The target is a CDGSH-type iron-binding zinc finger from Sphingobacteriaceae.

Target sequence: MATTKLTINNNGSVKIEGDFEIVDMQGNNYGLQGRTVLSVCRCGLSANKPFCDGSHKGHFEHNAIAFDLPPKKV

Starting antibody Fv, numbered sequentially along each chain: VH: QVQLQESGAELMKPGASVKLSCKTSGYTFTKYYMEWLKQRPGHGLEWVGEINPYYGLTKYNEKFKGRATFTADTSSNMAYMQLSSLTTEDSAIYYCARSYTLNGYYEMYWGQGTSVTVSS VL: DIVMTQSPSSLSVSAGEKVTLSCKSSQSLYDDDLGIKGLAWYQQKPGQAPKLLIYGASYRYSGVPDRFTGSGSGTDFTLTISSVQAEDLAVYYCQNFLSIVPTFGAGTKLELK

A model of the two together, with the target as the first chain:
């Protein structure tokens, strides 16, 4: 199996690679048209949410550096 | 059928302002960016800027800083560009163009263009 | 701003010939957020607006004949017309749509001998 990988791009989207579904709150699938790689909006400005349409350019700044979440509680 | 109907030719004097319109039909106006571009003979194509009609989100080429203003009226599906403080260097054909970029896809559909002539 | 350099500036050919147009960018044209090479090709016939031919360096837009082929990556891109026809006589522009300020090449004028 290939692991589904999410990459947080600086100043940009979340890129998703692998085998996945994207659903709305009712559980209905967004049509991915066979894509196994796609990008989801982080900036809140896409006119076609949840997908990236490039609206982040010049309007969104974030330098994504990975860090650990706090330990899970038992 | 997608249509972009641009306003008619403009004859202007230096220092004036011009407002160009782009009437759209045949598609969902708020799902696409509207681009504005300038073409002069011998100078090729220049991007003036863009507006996202959904949020009114604008970007301008700094070359037109402070002189270009974009608006969009979602009730009438109209986009506008106002260009102020005209000089003879502003004489050109101006295009509105609908652009769409989404996850590996891109398209750009151009209006017919509006001729602007600035002369003393 | 990304500078787009096209060559040649003009080209005279006979009908049926294969032509290759060059476009070079001052920076690499891949957009990881949009999953696409940020390079498009346009055709502009006299008195008409430009029309999109190729996006993402190599994808033909709907309705574009198979004789138009885009290729390239990084900073070097080409448009090939495998057998030029009379209706292909136009100016061809490449565009970077990747950056905050999109930029165009100066164009290549294709003429019939």
């Amino acid at each position: 199996m290939a692991t589904t990988k999410l990459t947080i791009n600086n100043n940009g989207s979340v890129k998703i690679e692998g085998d996945f579904e994207i659903v709305d709150m009712q559980g209905n699938n967004y049509g991915l048209q066979g894509r196994t790689v796609l990008s989801v909006c982080r900036c809140g400005l896409s006119a076609n949410k949840p997908f990236c349409d490039g609206s982040h350019k010049g309007h969104f700044e974030h330098n994504a550096i990975a860090f650990d979440l706090p330990p899970k509680k038992v | 059928q997608v249509q972009l109907q641009e306003s008619g030719a403009e004859l202007m004097k230096p220092g004036a302002s011009v407002k160009l319109s782009c009437k759209t039909s045949g598609y969902t106006f708020t799902k696409y960016y509207m681009e504005w571009l300038k073409q002069r003979p011998g100078h090729g194509l220049e991007w003036v800027g863009e507006i996202n009609p959904y949020y009114g989100l604008t970007k301008y080429n700094e070359k037109f800083k402070g002189r270009a203003t974009f608006t969009a009226d979602t009730s009438s599906n109209m986009a506008y560009m106002q260009l102020s403080s005209l000089t003879t260097e502003d004489s050109a054909i101006y295009y509105c163009a609908r652009s769409y970029t989404l996850n590996g896809y891109y398209e750009m559909y151009w209006g017919q263009g509006t001729s602007v002539t600035v002369s003393s | 701003d990304i500078v787009m350099t096209q060559s040649p500036s003009s080209l005279s050919v006979s009908a049926g010939e294969k032509v290759t147009l060059s476009c070079k960018s001052s920076q690499s044209l891949y957009d990881d957020d949009l999953g696409i090479k940020g390079l498009a090709w346009y055709q502009q016939k006299p008195g008409q607006a430009p029309k999109l031919l190729i996006y993402g360096a190599s994808y033909r837009y709907s309705g574009v004949p198979d004789r138009f082929t885009g290729s390239g990556s990084g900073t070097d891109f080409t448009l090939t017309i495998s057998s030029v026809q009379a209706e292909d006589l136009a100016v061809y522009y490449c565009q970077n749509f990747l950056s905050i300020v999109p930029t165009f090449g100066a164009g290549t004028k294709l003429e019939l001998k």

All structures and binding effects here are computed, and confirming them would take experiments.

## Candidate 1: heavy-chain Thr101

With heavy-chain threonine 101 to isoleucine, the binder is predicted to hold the target about as firmly as before. Either side chain only grazes target Cys52 and Asp53 from CDR-H3, so the added hydrophobic bulk seems to find little use. The starting sequence remains the working design.

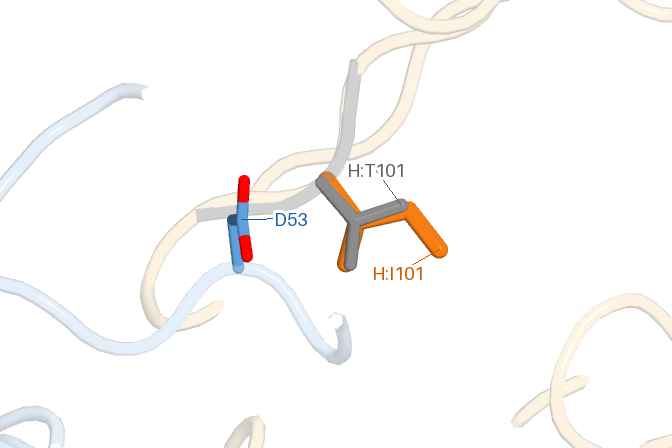
Heavy-chain threonine 101 to isoleucine near target Asp53, with the old side chain gray, the new one orange and target residues blue. Dashes in these pictures mark polar contacts in a single prediction; the text follows the consensus of the predictions, so the two can differ.

## Candidate 2: heavy-chain Asn52

Heavy-chain asparagine 52 to glutamine boosts predicted binding. In CDR-H2, asparagine only brushes target Leu45, Ala47 and Ser55. Glutamine hydrogen-bonds to the Leu45 backbone and to Ser55, and rests against Ala47. Its extra methylene probably brings the amide within reach of these partners. Gln52 joins the working design.

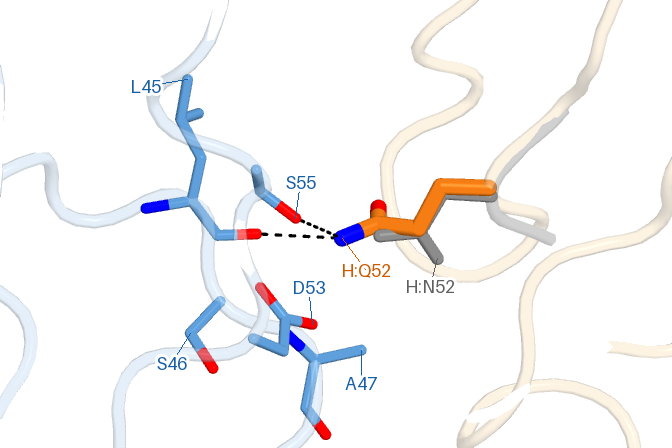
Heavy-chain asparagine 52 to glutamine, with target Leu45, Ala47 and Ser55.

## Candidate 3: heavy-chain Tyr33

When heavy-chain tyrosine 33 to phenylalanine is present, the binder's modelled grip stays about the same. This CDR-H1 residue gives up its hydrogen bond to target Ser55, but the ring lies against that serine, suggesting that the hydroxyl is dispensable. Tyr33 stays.

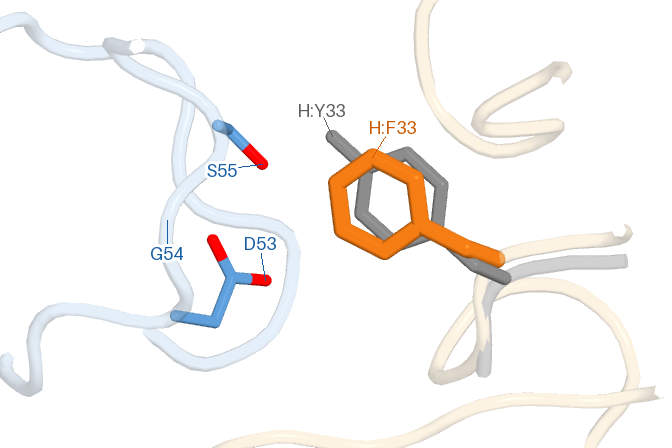
Heavy-chain tyrosine 33 to phenylalanine beside target Asp53, Gly54 and Ser55.

## Candidate 4: heavy-chain Leu57

Set against the working design, the heavy-chain leucine 57 to phenylalanine variant is predicted to bind far more weakly. This CDR-H2 leucine touches target Leu45 and His59, whereas phenylalanine keeps only Leu45. Heavy-chain Tyr55 gains a hydrogen bond to the target's Ser46 backbone, but heavy-chain Gln52 loses its hydrogen bonds. The larger ring may displace the loop, and Leu57 is retained.

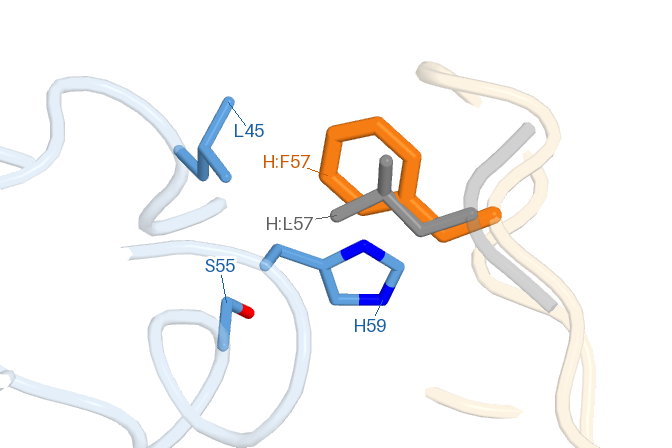
Heavy-chain leucine 57 to phenylalanine, with target Leu45, Ser55 and His59.

## Candidate 5: heavy-chain Asn103

Heavy-chain asparagine 103 to glutamine is likely an improvement in computed binding. Both versions of this CDR-H3 residue pack against target Leu38 and Ser39, hydrogen-bond to the Ser39 backbone, and use their own backbone to bond with target Arg35. Glutamine also reaches the backbone of target Cys52, which plausibly accounts for the gain. The working design takes Gln103.

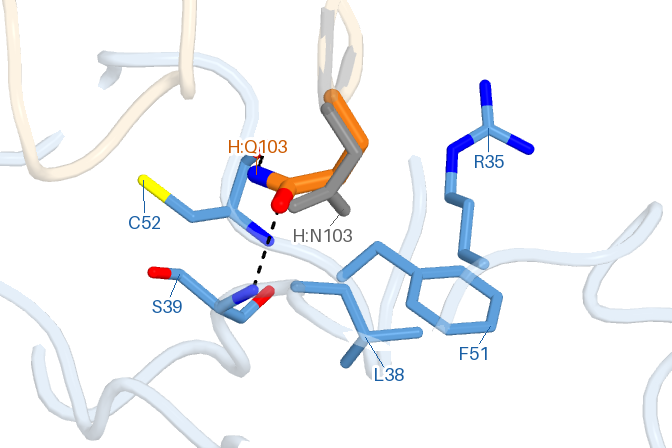
Heavy-chain asparagine 103 to glutamine among target Arg35, Leu38, Ser39 and Cys52.

## Candidate 6: light-chain Leu34

Carrying light-chain leucine 34 to histidine, the binder forms a much weaker predicted interaction than the working design does. In CDR-L1, leucine lies across target Cys52, Asp53 and Gly54. Histidine leaves that patch and hydrogen-bonds to target Ser39. Heavy-chain Gln103 changes partners, light-chain Asp31 loses its salt bridge to target Lys57, and light-chain Asp32 loses its bond to target Asn9. A polar ring appears to be a poor replacement for the aliphatic packing, so Leu34 stays.

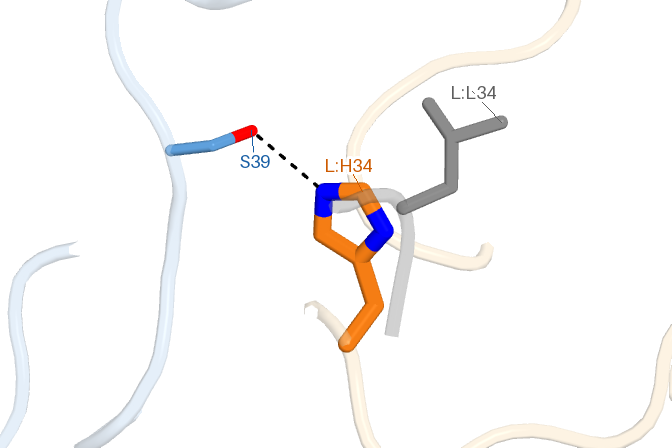
Light-chain leucine 34 to histidine near target Ser39, with the old binder overlaid on the new pose.

## Candidate 7: light-chain Leu34

With light-chain leucine 34 to phenylalanine, the modelled binder holds the target far less firmly. Of leucine's partners, the ring keeps only target Cys52. Despite some new heavy-chain contacts, light-chain Asp32 comes away from target Asn9 and Lys15. Since polar and nonpolar rings both fare badly, leucine's shape probably matters beyond its hydrophobicity. The substitution is dropped.

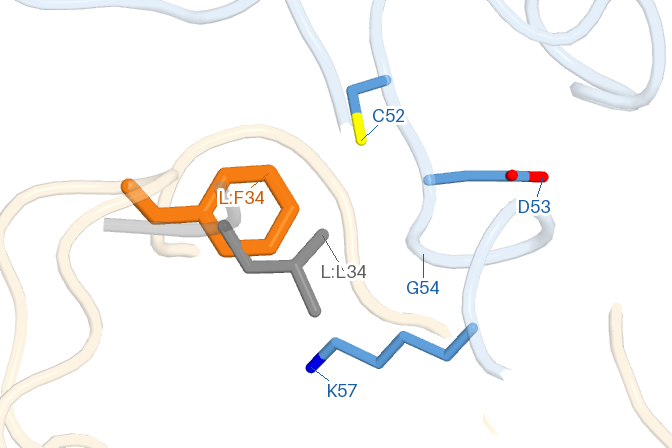
Light-chain leucine 34 to phenylalanine, with target Cys52, Asp53, Gly54 and Lys57.

## Candidate 8: light-chain Leu98

The computed effect of light-chain leucine 98 to alanine is stronger binding. In the working design, this CDR-L3 leucine makes only glancing contact with target Lys57. With alanine, the binder's backbone hydrogen-bonds to that lysine. The starting design has this bond even with leucine, so the smaller side chain may simply make it easier to form. Ala98 is carried forward.

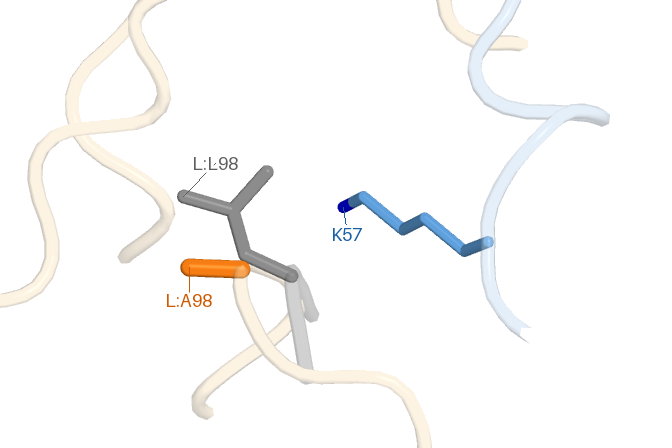
Light-chain leucine 98 to alanine next to target Lys57.

## Candidate 9: light-chain Asp33

Once light-chain aspartate 33 to lysine is in place, the binder's hold is expected to loosen sharply. This CDR-L1 aspartate hydrogen-bonds to target Asn9, Ser13 and His56, and to the Ser13 backbone. Lysine keeps the main-chain bond to target Ser39, but otherwise only leans on Asn9 and bonds to the target's Asn10 backbone. Heavy-chain contacts with target Ala47, Ser55 and His59 also go. A long, positive side chain seems unable to replace a compact acceptor here, and Asp33 remains.

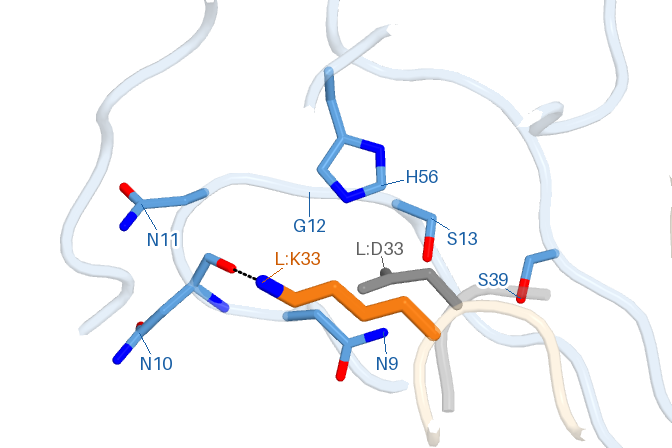
Light-chain aspartate 33 to lysine, with target Asn9, Asn10, Ser13, Ser39 and His56.

## Candidate 10: heavy-chain Lys31

The heavy-chain lysine 31 to arginine variant and the working design bind about equally in the prediction. Both use the CDR-H1 backbone to hydrogen-bond with target Asn48. Lysine's side chain bonds to the target's Ala47 backbone, while arginine's bonds to Asn48, apparently an even trade. Lys31 is kept.

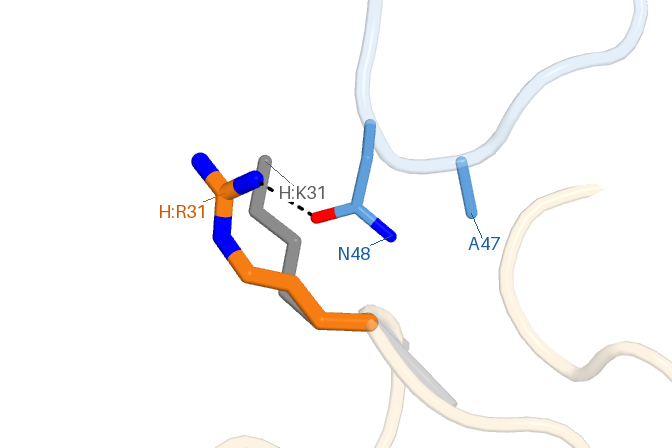
Heavy-chain lysine 31 to arginine beside target Ala47 and Asn48.

## Candidate 11: heavy-chain Gln52

Heavy-chain glutamine 52 to tryptophan is likely a setback for modelled binding. The indole covers target Leu45, Ser46 and Ala47 but forfeits glutamine's hydrogen bonds to Leu45 and Ser55. Heavy-chain Lys31 also loses its bonds to target Ala47 and Asn48. The site seems to reward a well-placed amide over sheer bulk, so Gln52 stays.

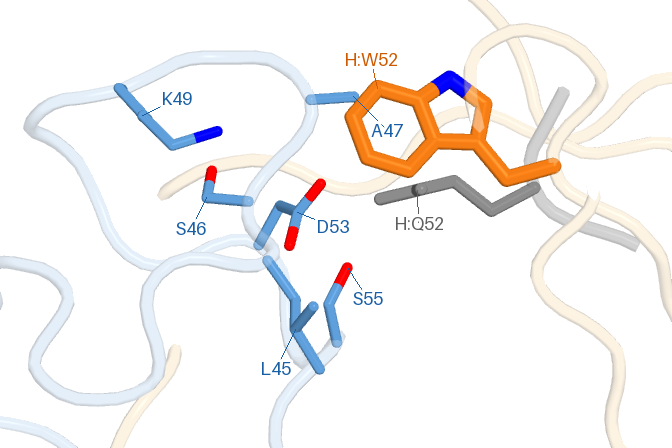
Heavy-chain glutamine 52 to tryptophan, with target Leu45, Ser46, Ala47 and Ser55.

## Candidate 12: heavy-chain Tyr33

Bearing heavy-chain tyrosine 33 to tryptophan, the binder makes a weaker predicted interaction than the working design. Tryptophan preserves the hydrogen bond and packing with target Ser55 and adds target His59, while CDR-L3 picks up contacts with target Lys57 and Gly58. However, heavy-chain Gln52 lets go of target Leu45 and Ala47, and heavy-chain Lys31 of target Asn48. Phenylalanine is tolerated here, so the larger ring may be crowding its neighbors. Tyr33 is retained.

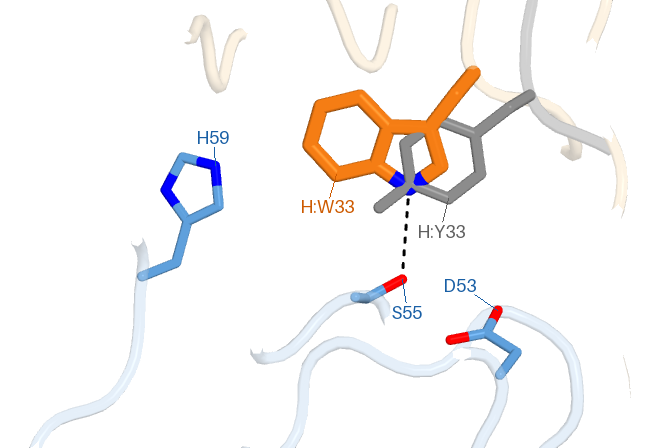
Heavy-chain tyrosine 33 to tryptophan near target Asp53, Ser55 and His59.

## Candidate 13: light-chain Phe97

With light-chain phenylalanine 97 to isoleucine, the binder is expected to hold the target about as firmly. Both side chains sit in CDR-L3 at the fringe of the interface, scarcely meeting target Lys57, so there is probably little to gain or lose. The working design keeps Phe97.

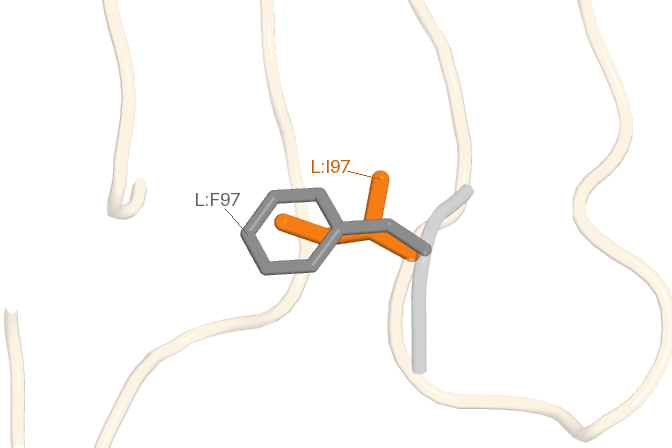
Light-chain phenylalanine 97 to isoleucine, with no target residue close enough to be drawn.

## Candidate 14: light-chain Asp32

Light-chain aspartate 32 to threonine reduces predicted binding. This CDR-L1 aspartate hydrogen-bonds to target Asn9 and forms a salt bridge with target Lys15, against which it also packs. Neutral threonine only skims these residues and target Ser39. Losing the charge pair is a likely cause, and Asp32 stays.

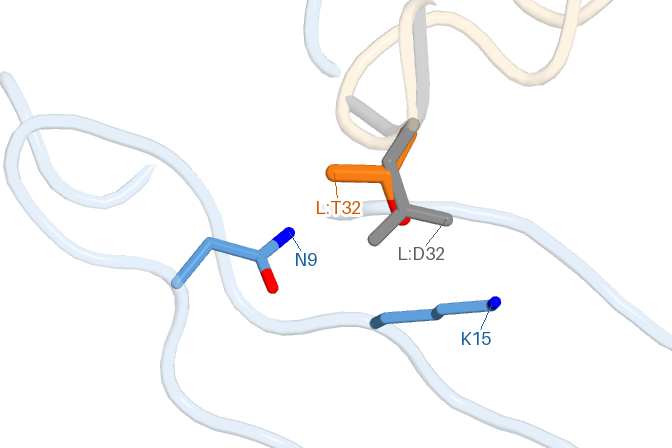
Light-chain aspartate 32 to threonine, with target Asn9 and Lys15.

## Candidate 15: heavy-chain Tyr100

Given heavy-chain tyrosine 100 to arginine, the binder's modelled hold slackens greatly. Tyrosine just brushes target Asn48 and arginine makes no lasting contact, so direct interactions do not explain the drop. Elsewhere, heavy-chain Tyr33 and Glu50 engage target His59, while heavy-chain Lys31 and Gln52 lose bonds to target Asn48 and Leu45. Tyrosine may support the shape of CDR-H3 and thus how the antibody sits. The substitution is not adopted.

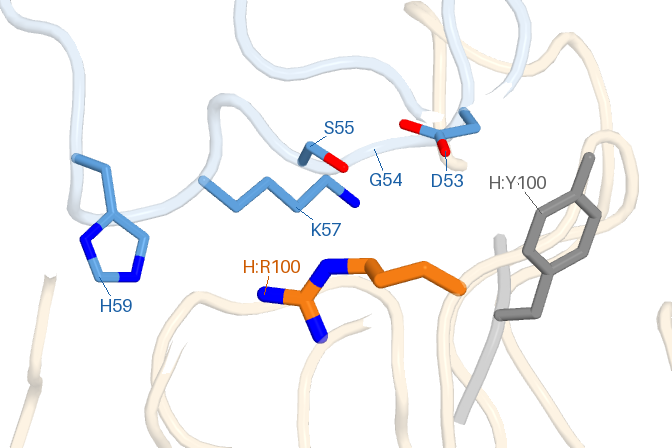
Heavy-chain tyrosine 100 to arginine, with target Asp53, Gly54, Ser55, Lys57 and His59 and the old binder overlaid on the new pose.

## Candidate 16: light-chain Asp32

Compared with the working design, the light-chain aspartate 32 to glycine variant is predicted to bind more weakly. Glycine has no side chain to pair with target Lys15, and it only grazes target Asn9 and Ser39. Together with the threonine result, this points to the carboxylate as the useful feature. Asp32 remains.

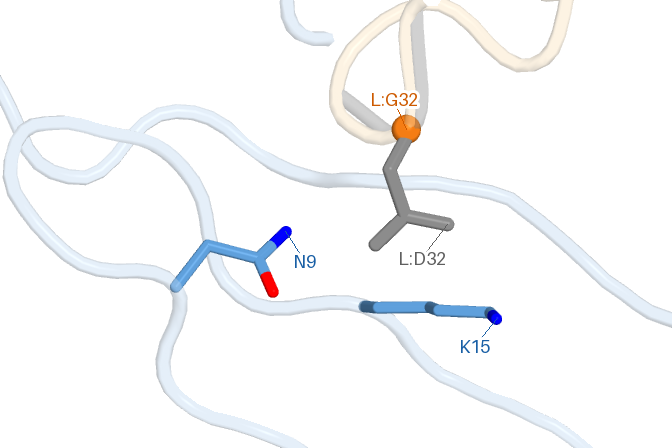
Light-chain aspartate 32 to glycine, with target Asn9 and Lys15.

## The resulting design

The best design combines heavy-chain asparagine 52 to glutamine, heavy-chain asparagine 103 to glutamine and light-chain leucine 98 to alanine. It is predicted to bind far better than the starting antibody, and its interface is modelled with confidence.

Final sequence: VH: QVQLQESGAELMKPGASVKLSCKTSGYTFTKYYMEWLKQRPGHGLEWVGEIQPYYGLTKYNEKFKGRATFTADTSSNMAYMQLSSLTTEDSAIYYCARSYTLQGYYEMYWGQGTSVTVSS VL: DIVMTQSPSSLSVSAGEKVTLSCKSSQSLYDDDLGIKGLAWYQQKPGQAPKLLIYGASYRYSGVPDRFTGSGSGTDFTLTISSVQAEDLAVYYCQNFASIVPTFGAGTKLELK

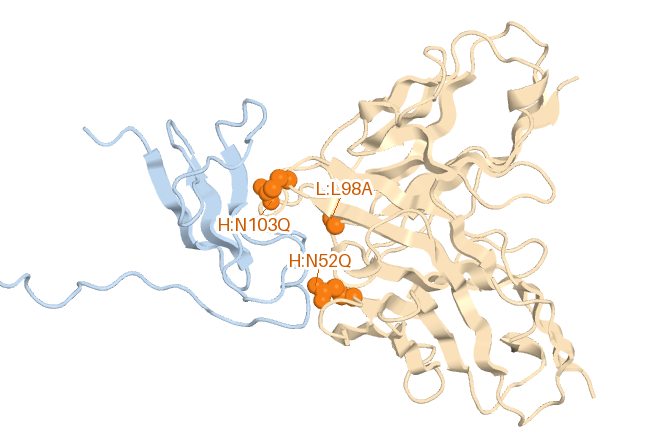
The whole final complex, with the target pale blue, the binder pale orange and the side chains that differ from the start as orange spheres.

## What this target wants from a binder

On the heavy chain, the predictions favor glutamine at 52 and 103, long enough to hydrogen-bond to the target backbone at Leu45 and at Ser39 and Cys52, respectively. They favor leucine at 57 against target Leu45 and His59, and tyrosine or phenylalanine at 33 against target Ser55. Lysine and arginine serve about equally at 31.

On the light chain, they favor an acidic CDR-L1, with Asp32 facing target Lys15 and Asn9, and Asp33 bonding to target Asn9, Ser13 and His56. Asp31 also pairs with target Lys57, though it is not varied here. Leucine suits position 34, over target Cys52 to Gly54, and a small alanine suits 98, where the backbone meets target Lys57.

The predictions argue against larger rings at heavy-chain 33, 52 and 57 or light-chain 34, where substitutions also cost contacts elsewhere in the interface. They likewise disfavor replacing light-chain Asp32 or Asp33, and putting arginine in place of heavy-chain Tyr100, even though that residue hardly meets the target.